# Supplementary Note: Sequence Changes in a Minibinder Facing an Acidic, Aromatic and Glycine-Rich Site

The target was an SMI1/KNR4 family protein from Mucilaginibacter; the sequence shown may be a single domain of it.

Target sequence: MENLVGLLSKYGFEPRSQPLALAILAAIPFELPEDYLFYLKNYETFEDFIVSEYVSLWTADELLETNEGFGITENLPNVFGIGGNGGGEFIGIEFLSNGTHRIILSDLVSLEEEYFIEIGKSFSDMLIRLDNGREWFE

The binder was a 91-residue minibinder, built largely of β-strands joined by loops.

Starting binder sequence: ERLDVELDEERNVLRVRDERGFVIPVAFKEDDGEVDSRFQFRDFDADSNAYFEAELELDDDGDLVLTIYLVYMRDGEREEPELLQVVRFRR

Structure prediction before any mutation:
Amino acid sequence: MENLVGLLSKYGFEPRSQPLALAILAAIPFELPEDYLFYLKNYETFEDFIVSEYVSLWTADELLETNEGFGITENLPNVFGIGGNGGGEFIGIEFLSNGTHRIILSDLVSLEEEYFIEIGKSFSDMLIRLDNGREWFE
Amino acid sequence: ERLDVELDEERNVLRVRDERGFVIPVAFKEDDGEVDSRFQFRDFDADSNAYFEAELELDDDGDLVLTIYLVYMRDGEREEPELLQVVRFRR
């Protein structure tokens, strides 16, 4: 968490002024990875470039509605969308059958696993890759 | 139907708002007087069989011009884009 806090501070993530409501977290049908959950509980939503890529994270109280509205819930039952890249793709947590996860980027039109691009092994790893200047499509 | 589009010059982002109030950010990069700009995004209504495609360009005066098309899917094939709206941002 200390590396994550440093990255969040470096890019100007704003700490929450009010605690996140427990009802919002309770409604999420996934066991969220600890680093993303830490961000979600302690920071306001974020939208800006991180080096060369745009990151738009969805607000906690809109996460379920947004996943449903884009059809992610219905079409990708092992994926929880958390944001977008400003280019028509979404950033999601893919929960894998072996009990691990990764962070993926995928289009919002097809909603098919074959088009997933891994952009991190975790939320923290995604931010580290961006901090190092990696692009979504290398 | 028309989309509400706002320019955030500080971040080089166009915020496309649908009638339900959901916002889709369209980020762009400007380099040497050009913008790198073809975008495809879904309407926030999952029941829709239509998608938005957009082109962003700079005109001769340096204004940003966003052209939004509506694209329908028929029998698994995308149809010819229909012009929906042109939005100009004077800078």
């Amino acid at each position: 968490m200390e590396n994550l806090v440093g990255l969040l501070s470096k890019y100007g993530f704003e700490p929450r002024s009010q605690p996140l409501a427990l009802a919002i977290l309770a409604a999420i049908p996934f066991e969220l990875p600890e680093d993303y959950l830490f961000y979600l509980k302690n920071y306001e939503t974020f939208e800006d470039f991180i080096v060369s890529e745009y990151v738009s994270l969805w607000t906690a109280d809109e996460l379920l509605e947004t996943n449903e509205g884009f059809g992610i819930t219905e079409n990708l039952p092992n994926v929880f969308g958390i944001g977008g890249n400003g280019g028509g793709e979404f950033i999601g947590i893919e929960f894998l059958s072996n009990g691990t996860h990764r962070i993926i980027l995928s289009d919002l039109v097809s909603l098919e696993e074959e088009y997933f691009i891994e952009i991190g092994k975790s939320f923290s790893d995604m931010l580290i890759r961006l901090d190092n200047g990696r692009e979504w499509f290398e | 139907e028309r989309l509400d589009v706002e320019l955030d010059e500080e971040r080089n982002v166009l915020r496309v708002r649908d009638e339900r109030g959901f916002v889709i950010p369209v980020a762009f990069k400007e380099d040497d007087g050009e913008v790198d700009s073809r975008f495809q995004f879904r309407d926030f209504d999952a029941d829709s069989n239509a998608y938005f495609e957009a082109e962003l360009e700079l005109d001769d005066d340096g204004d940003l011009v966003l052209t939004i098309y509506l694209v329908y899917m028929r029998d698994g094939e995308r149809e010819e884009p229909e012009l929906l709206q042109v939005v100009r941002f004077r800078r």

The site poses a mixed chemical problem. Target acids E47, D48, E62, E65, E68 and D107 lie among the aromatic residues F49, Y54, W58 and F70, while glycines G69, G71 and G86 to G88 offer backbone but no side chain. A binder must therefore deal with charge, nonpolar surface and exposed backbone within one interface.

In the starting design, binder V13, P25 and A27 packed on target Y54, F44 packed on T66, G69 and F70, and Y51 packed on V109. R15 formed a salt bridge with E47. All structures and binding outcomes described here were computed from models, and none has been tested by experiment. Each variant was compared with the parent sequence, meaning the best design up to that point.

## 1. F22I, K29Q, R42F, F44A

F22I, K29Q, R42F and F44A together, against the target: predicted unfavorable. In the parent sequence, F22 on strand 3 packed on target E65, and loop residue K29 hydrogen-bonded to the backbone of S52. R42 only grazed the F70 and L108 to L111 region, while F44 packed on T66, G69 and F70. The variant gave no reliable modeled placement, so its new contacts could not be read. One plausible factor is the loss of aromatic surface at positions 22 and 44, but the four edits were not separated. The starting design remained the parent sequence.

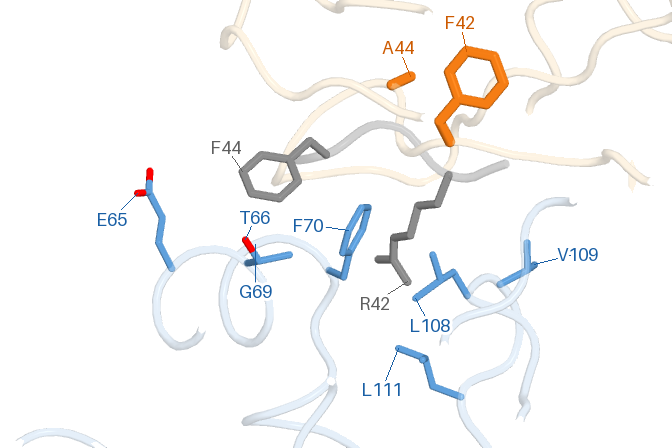
Close-up of F44A and R42F, with the old side chains in gray, the new ones in orange and target residues E65, T66, G69, F70, L108, V109 and L111 in blue; the variant is laid onto the earlier design's pose. These views use one predicted model apiece and draw its polar contacts as dashes; some don't hold up in repeat predictions, and the text doesn't count them.

## 2. P25A

As for P25A, the binder was predicted to end up binding far worse. P25 sits on strand 3, where its ring packed on target Y54. Alanine is also nonpolar but much smaller, and the model found no dependable pose for the variant. Because this was a single edit, the predicted loss belongs to position 25 itself. It probably reflects the smaller nonpolar surface offered to Y54. The parent sequence was unchanged.

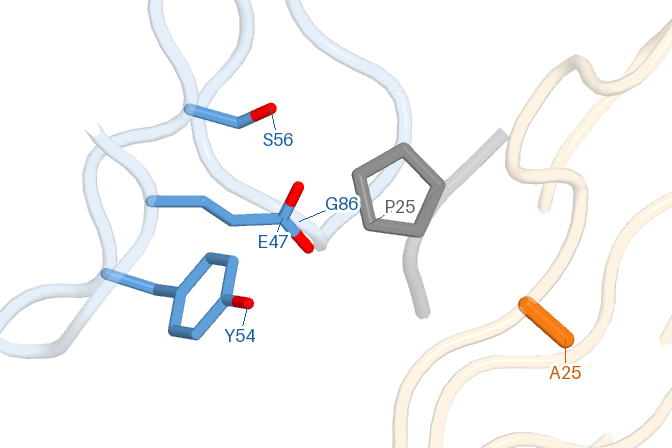
Close-up of P25A near target residues E47, Y54, S56 and G86, with the variant laid onto the earlier design's pose.

## 3. F22R, R42E, A46D

The F22R, R42E and A46D substitutions were predicted to reduce affinity for the target greatly. F22 had packed on E65, and R42 had made only marginal contact around F70 and L108 to L111. Loop residue A46 had shared a backbone-to-backbone hydrogen bond with G69. No trustworthy arrangement emerged for the variant. Two of the edits brought negative charge to a region that already holds target E65 and E68, so repulsion may have contributed, although the share of each edit is unknown. The parent sequence stayed as it was.

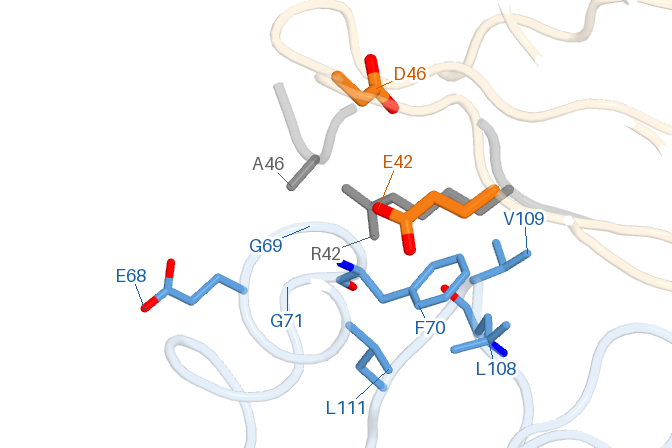
Close-up of R42E and A46D near target residues E68, G69, F70, G71, L108, V109 and L111.

## 4. D45W, A46T, Y51M

D45W, A46T and Y51M together, against the target: no effect predicted. In the parent sequence, D45 made slight contact with G69, A46 held its backbone hydrogen bond to the same glycine, and Y51 on strand 5 packed on V109. In the variant, W45 and T46 had no lasting contact with the target, while M51 still packed on V109. Methionine is nonpolar and fairly large, which may be why that contact survived. The neutral result suggests that the A46 hydrogen bond was not decisive in this setting. The variant was not carried forward.

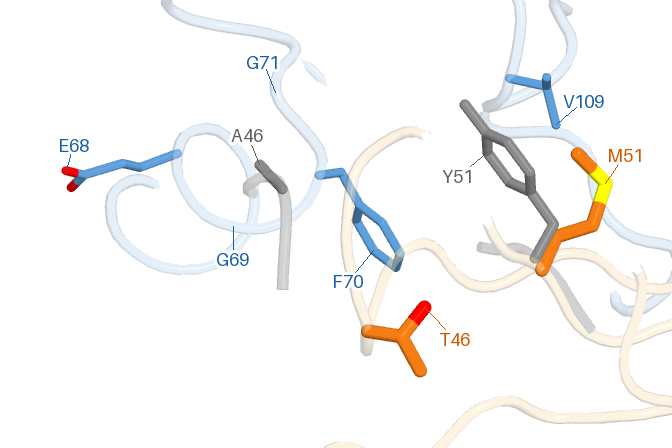
Close-up of Y51M and A46T near target residues E68, G69, F70, G71 and V109.

## 5. K29E, F44N, Y51S

As for K29E, F44N and Y51S, the binder was predicted to end up binding far worse. The parent's K29 hydrogen-bonded to the backbone of S52, F44 packed on T66, G69 and F70, and Y51 packed on V109. With the edits in place, the modeled complex was too uncertain to show what replaced these contacts. Two aromatic side chains had given way to small polar ones, which would be expected to weaken nonpolar packing. K29E also reversed a charge, and the three effects cannot be told apart. The parent sequence was kept.

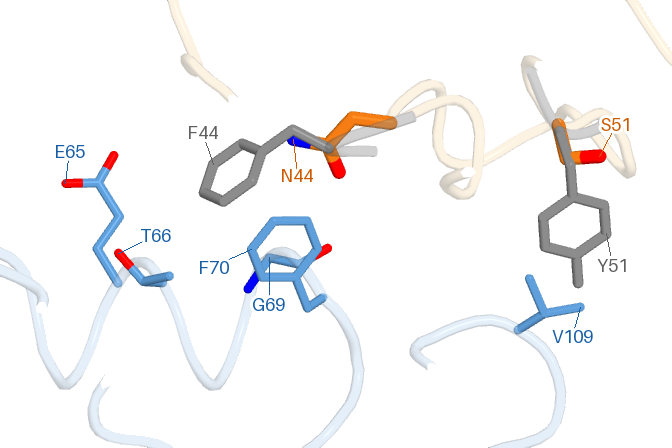
Close-up of F44N and Y51S near target residues E65, T66, G69, F70 and V109, with the variant laid onto the earlier design's pose.

## 6. F44R

The F44R substitution was predicted to enhance affinity for the target. F44 had packed on T66, G69 and F70 from its loop. R44 kept all three contacts and also packed on E65, formed a salt bridge with it, and hydrogen-bonded to T66. Nearby, R42 now packed on F70, while R11 lost its hydrogen bond to the backbone of E47. The likely advantage is the positive charge placed beside an acidic residue, gained without giving up the packing. F44R was carried forward and became part of the parent sequence.

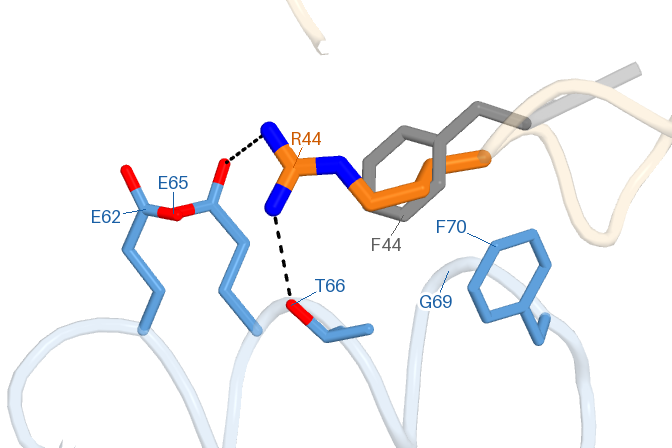
Close-up of F44R near target residues E62, E65, T66, G69 and F70.

## 7. V13S, F22Q, R44I

V13S, F22Q and R44I together, against the target: predicted strongly unfavorable. S13 still packed on Y54. Q22 kept F70 but lost the T66 contact that F22 had made in the parent. I44 packed only on G69 and F70, without the salt bridge to E65 or the hydrogen bond to T66. The backbone hydrogen bonds from D45 and A46 to G69 also disappeared, and R11 exchanged its salt bridge with D48 for contacts with E47. Isoleucine cannot pair with an acid, which may explain part of the loss. The parent sequence did not change.

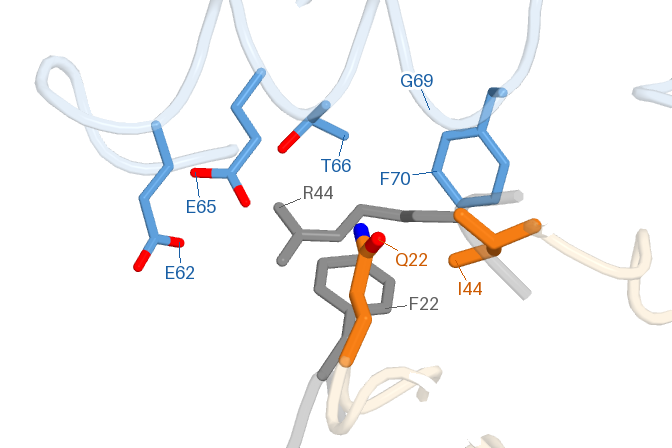
Close-up of R44I and F22Q near target residues E62, E65, T66, G69 and F70.

## 8. R11L, K29M, D43T, R44G

As for R11L, K29M, D43T and R44G, the binder was predicted to end up binding far worse. In the parent sequence, R11 formed a salt bridge with D48, K29 hydrogen-bonded to the backbone of S52, and D43 lightly touched G69 and F70. R44 paired with E65 and hydrogen-bonded to T66. The model could not place the variant with confidence. Three positive side chains were removed at once from a surface facing several acids, a probable cost that cannot be assigned to any one of them. The parent sequence was retained.

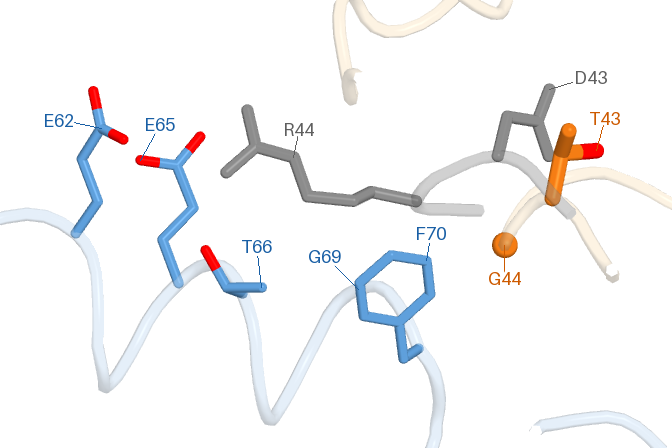
Close-up of R44G and D43T near target residues E62, E65, T66, G69 and F70.

## 9. V13I, K29F, R44D, D47P

The V13I, K29F, R44D and D47P substitutions were predicted to reduce affinity for the target greatly. V13 had packed on Y54, K29 had reached the backbone of S52, and R44 had paired with E65. Binder D47 had no lasting target contact. The variant's position on the target could not be modeled reliably. R44D would put a negative charge where a positive one had faced E65, a likely source of repulsion, but the other edits may also have contributed. The parent sequence was unaffected.

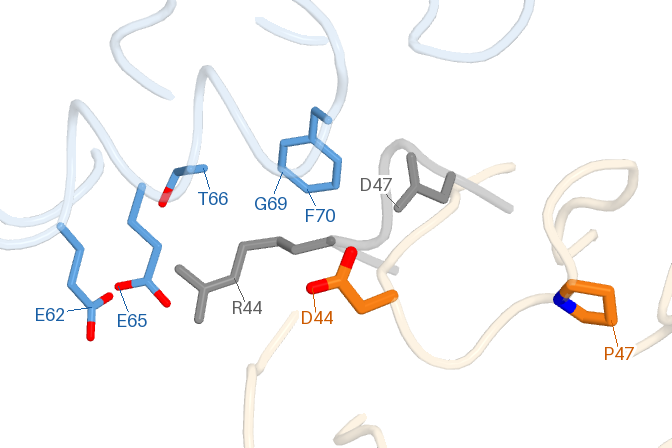
Close-up of R44D and D47P near target residues E62, E65, T66, G69 and F70, with the variant laid onto the earlier design's pose.

## 10. D45E

D45E, against the target: predicted unfavorable. In the parent sequence, loop residue D45 formed a backbone-to-backbone hydrogen bond with G69. E45 carries the same charge on a side chain one carbon longer, yet only a slight contact with G69 remained. Loss of that hydrogen bond may account for the decline, although the contacts do not show why so small a change would disturb it. The edit was set aside and the parent sequence stood.

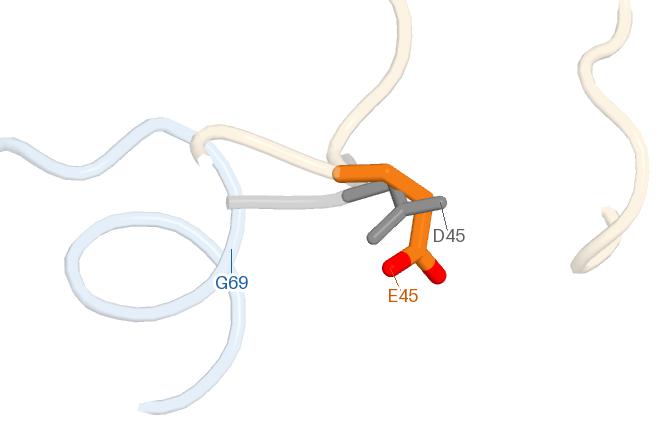
Close-up of D45E near target residue G69.

## 11. S37R, Q40R, L66F

As for S37R, Q40R and L66F, the binder was predicted to end up binding better. Q40 on strand 4 had only brushed G87, G88, D107 and V109. R40 formed a salt bridge with D107 and packed on V109. Positions 37 and 66 had no lasting target contact before or after the edits. The new charge pairing at position 40 is the clearest candidate for the gain, though the other two edits were not tested apart from it. All three were carried forward in the parent sequence.

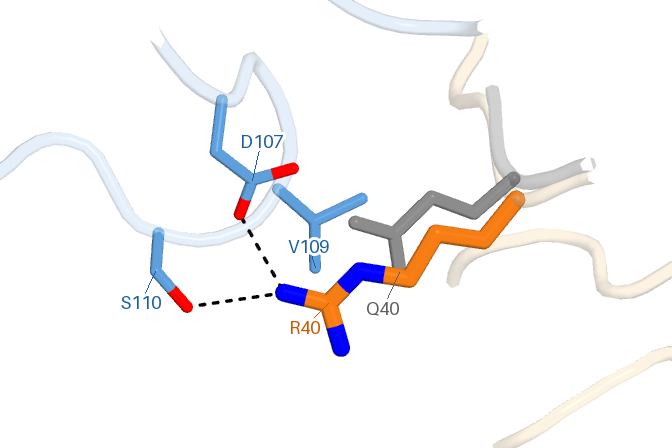
Close-up of Q40R near target residues D107, V109 and S110.

## 12. R11Q, F22W, A46E, Y51I

The R11Q, F22W, A46E and Y51I substitutions were predicted to reduce affinity for the target greatly. The parent's R11 packed on D48 and formed a salt bridge with it, while F22 packed on T66 and F70. A46 held its backbone hydrogen bond to G69, and Y51 packed on V109. No firm structure was obtained for the variant. R11Q removed a positive charge and A46E added a negative one, both poor matches for an acidic site, but the individual costs remain unresolved. The parent sequence was not altered.

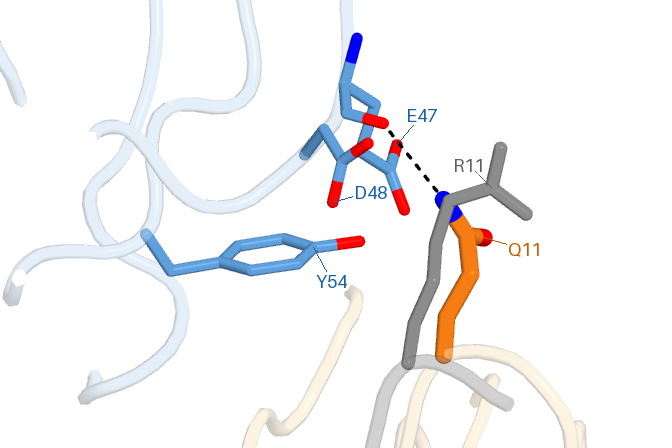
Close-up of R11Q near target residues E47, D48 and Y54.

## 13. R44F

R44F, against the target: predicted strongly unfavorable. This edit restored the phenylalanine of the starting design at position 44. F44 still packed on E65, T66, G69 and F70, but the salt bridge with E65 and the hydrogen bond to T66 were gone. R42 lost its packing on L108, and D45 lost its backbone hydrogen bond to G69. K29 and F39 gained packing on S52 and G87. Since packing at position 44 persisted, the missing charge and polarity probably mattered most. The parent sequence kept R44.

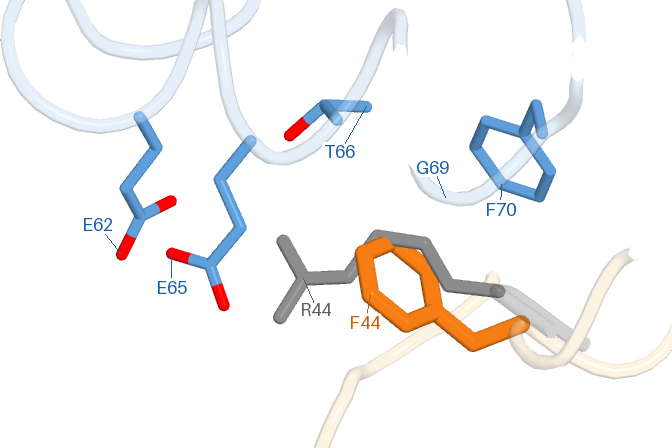
Close-up of R44F near target residues E62, E65, T66, G69 and F70.

## 14. R15E, F28Y, D32G, R38H

As for R15E, F28Y, D32G and R38H, the binder was predicted to end up binding better. R15 on strand 2 had formed a salt bridge with E47, whereas E15 made no lasting contact. Position 28 stayed at the margin of F49, and positions 32 and 38 touched nothing on the target before or after. Elsewhere, R11 gave up its salt bridge with D48 and gained a hydrogen bond to Y54, while R44 no longer packed on E65. These contacts do not clearly explain the gain, and no single edit can be credited. All four were carried forward in the parent sequence.

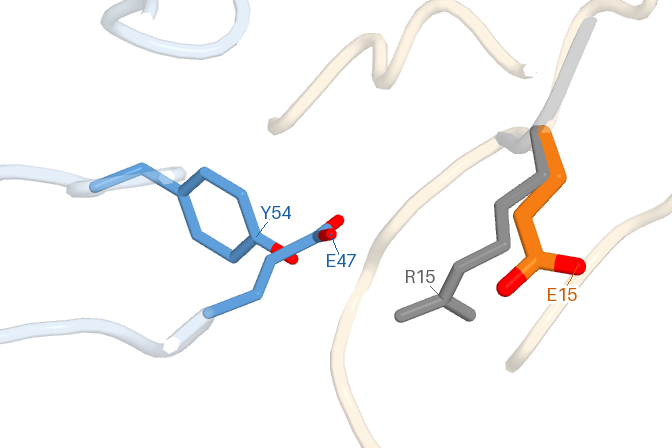
Close-up of R15E near target residues E47 and Y54.

## 15. R40F

The R40F substitution was predicted to reduce affinity for the target greatly. In the parent sequence, R40 formed a salt bridge with D107, packed on V109 and hydrogen-bonded to S110. The phenylalanine variant had no well-defined modeled pose. Phenylalanine can pack on a nonpolar neighbor but cannot pair with D107, which probably explains much of the loss. As a single edit, it ties the effect to position 40. The parent sequence kept its arginine.

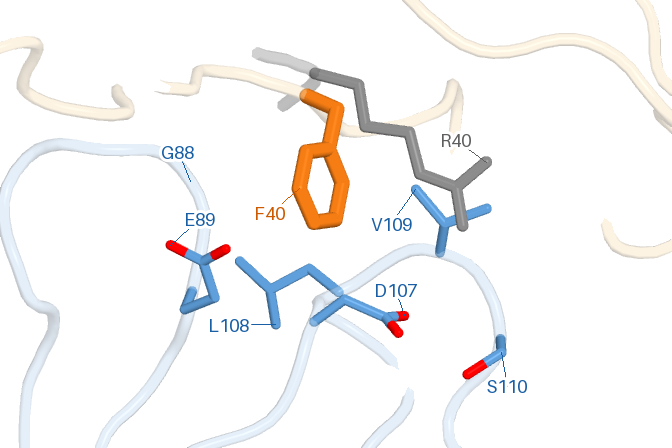
Close-up of R40F near target residues G88, E89, D107, L108, V109 and S110.

## 16. E34R, D36P, F89L

E34R, D36P and F89L together, against the target: predicted strongly unfavorable. None of the three positions had a lasting target contact in the parent sequence, and the variant's pose was unreliable. Interface contacts therefore do not explain the result. Proline lacks the backbone N–H that strands commonly use in pairing, so D36P may have disturbed strand 4, but this was not isolated. The parent sequence remained in place.

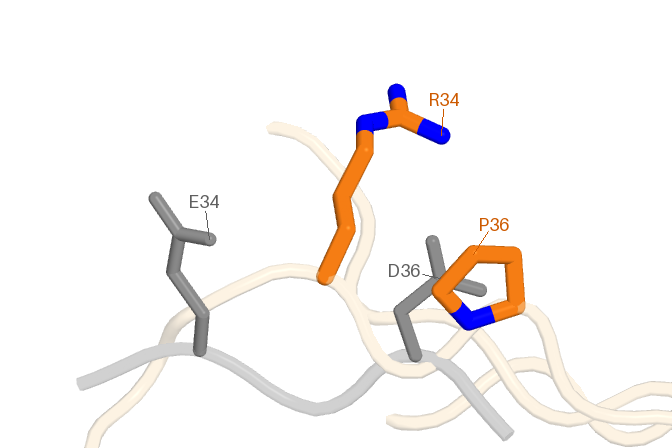
Close-up of D36P and E34R, with the variant laid onto the earlier design's pose and no target residue close enough to be drawn.

## 17. R11D, A27D, F39Y, A46S

As for R11D, A27D, F39Y and A46S, the binder was predicted to end up binding far worse. R11 now paired with E47 and hydrogen-bonded to Y54 in the parent. A27 packed on F49 and Y54 and shared a backbone hydrogen bond with G86. F39 lightly touched G87, and A46 bonded to G69 through its backbone. The model did not converge on a usable placement for the variant. R11D would set one acid against another, and A27D would put charge beside aromatic rings; either may have hurt. The parent sequence was preserved.

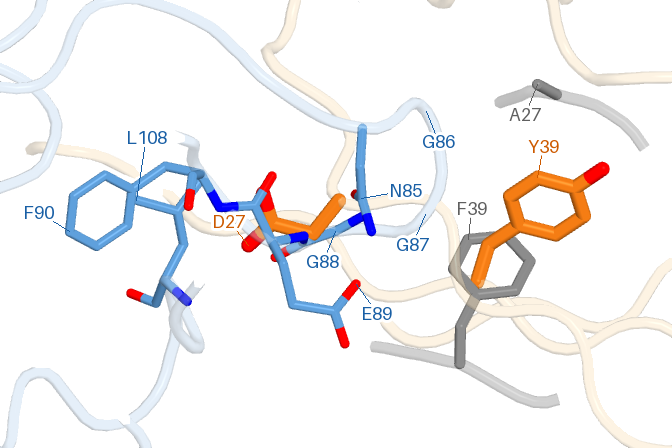
Close-up of A27D and F39Y near target residues N85, G86, G87, G88, E89, F90 and L108, with the variant laid onto the earlier design's pose.

## 18. R11W, A27T, A46V, Y51Q

The R11W, A27T, A46V and Y51Q substitutions were predicted to reduce affinity for the target greatly. The same parent contacts were at stake at positions 11, 27 and 46, together with the packing of Y51 on V109. Again, the variant's pose was too uncertain to interpret. R11W removed the charge that paired with E47, a probable cost, but the edits were not separated. The parent sequence was left unchanged.

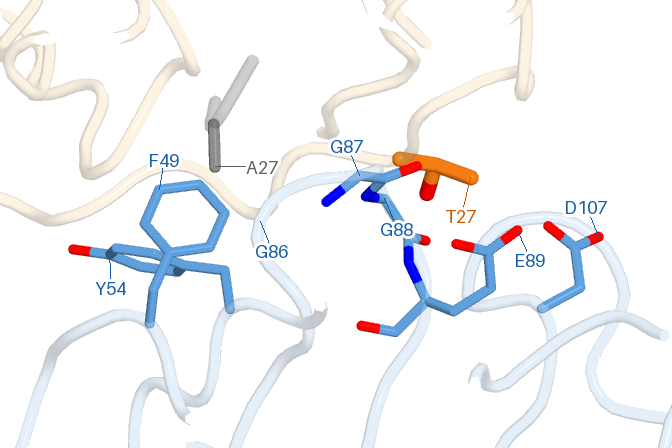
Close-up of A27T near target residues F49, Y54, G86, G87, G88, E89 and D107, with the variant laid onto the earlier design's pose.

## Final design

The overall best was the parent sequence established by the R15E, F28Y, D32G and R38H variant, which also carried F44R, S37R, Q40R and L66F. It was predicted to bind far better than the starting design, with a confidently modeled interface.

Final binder sequence: ERLDVELDEERNVLEVRDERGFVIPVAYKEDGGEVDRHFRFRDRDADSNAYFEAELELDDDGDLVFTIYLVYMRDGEREEPELLQVVRFRR

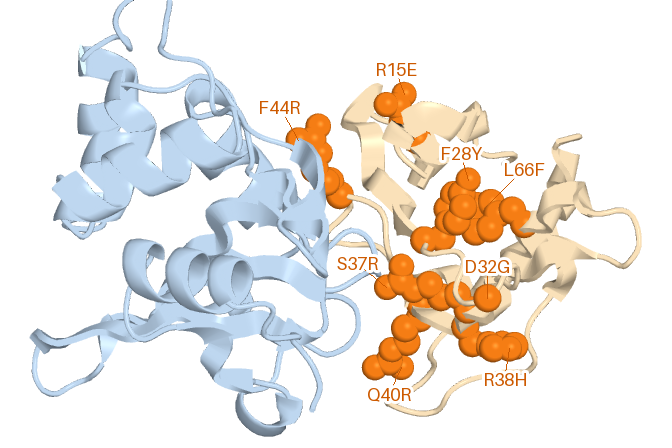
The whole final complex, with the target in pale blue, the binder in pale orange and the side chains that differ from the start shown as orange spheres.

## What this target wants from a binder

The predictions favor arginine where the binder meets target acids. The best-supported case is position 44, where arginine paired with E65 and outperformed phenylalanine in both directions of the exchange. Position 40 is next: arginine paired with D107, and replacing it with phenylalanine was costly. R11, which paired with E47 in the final model, also appears worth keeping, although it was only ever changed alongside other residues.

Around Y54, the predictions favor compact nonpolar side chains. P25 has direct support, because alanine alone was predicted to be much worse. V13 and A27 fit the same pattern with less certainty. F22, beside F70, is best left aromatic on present evidence, though even tryptophan appeared in a losing combination. Position 51 needs a side chain that packs on V109: tyrosine served throughout, and methionine was tolerated in one combination.

In the loop facing G69, the predictions favor D45 over glutamate and support keeping A46, whose backbone bonds to that glycine. Threonine at position 46 was tolerated once, in a combination. K29, which reaches the backbone of S52, is also a cautious choice to retain.

The main thing to avoid is losing positive charge near E65 or D107. Added negative charge near the target's acids is also risky, but not always harmful, since R15E belonged to a favorable combination. Finally, positions without target contact are not automatically free to change, as the E34R, D36P and F89L variant showed.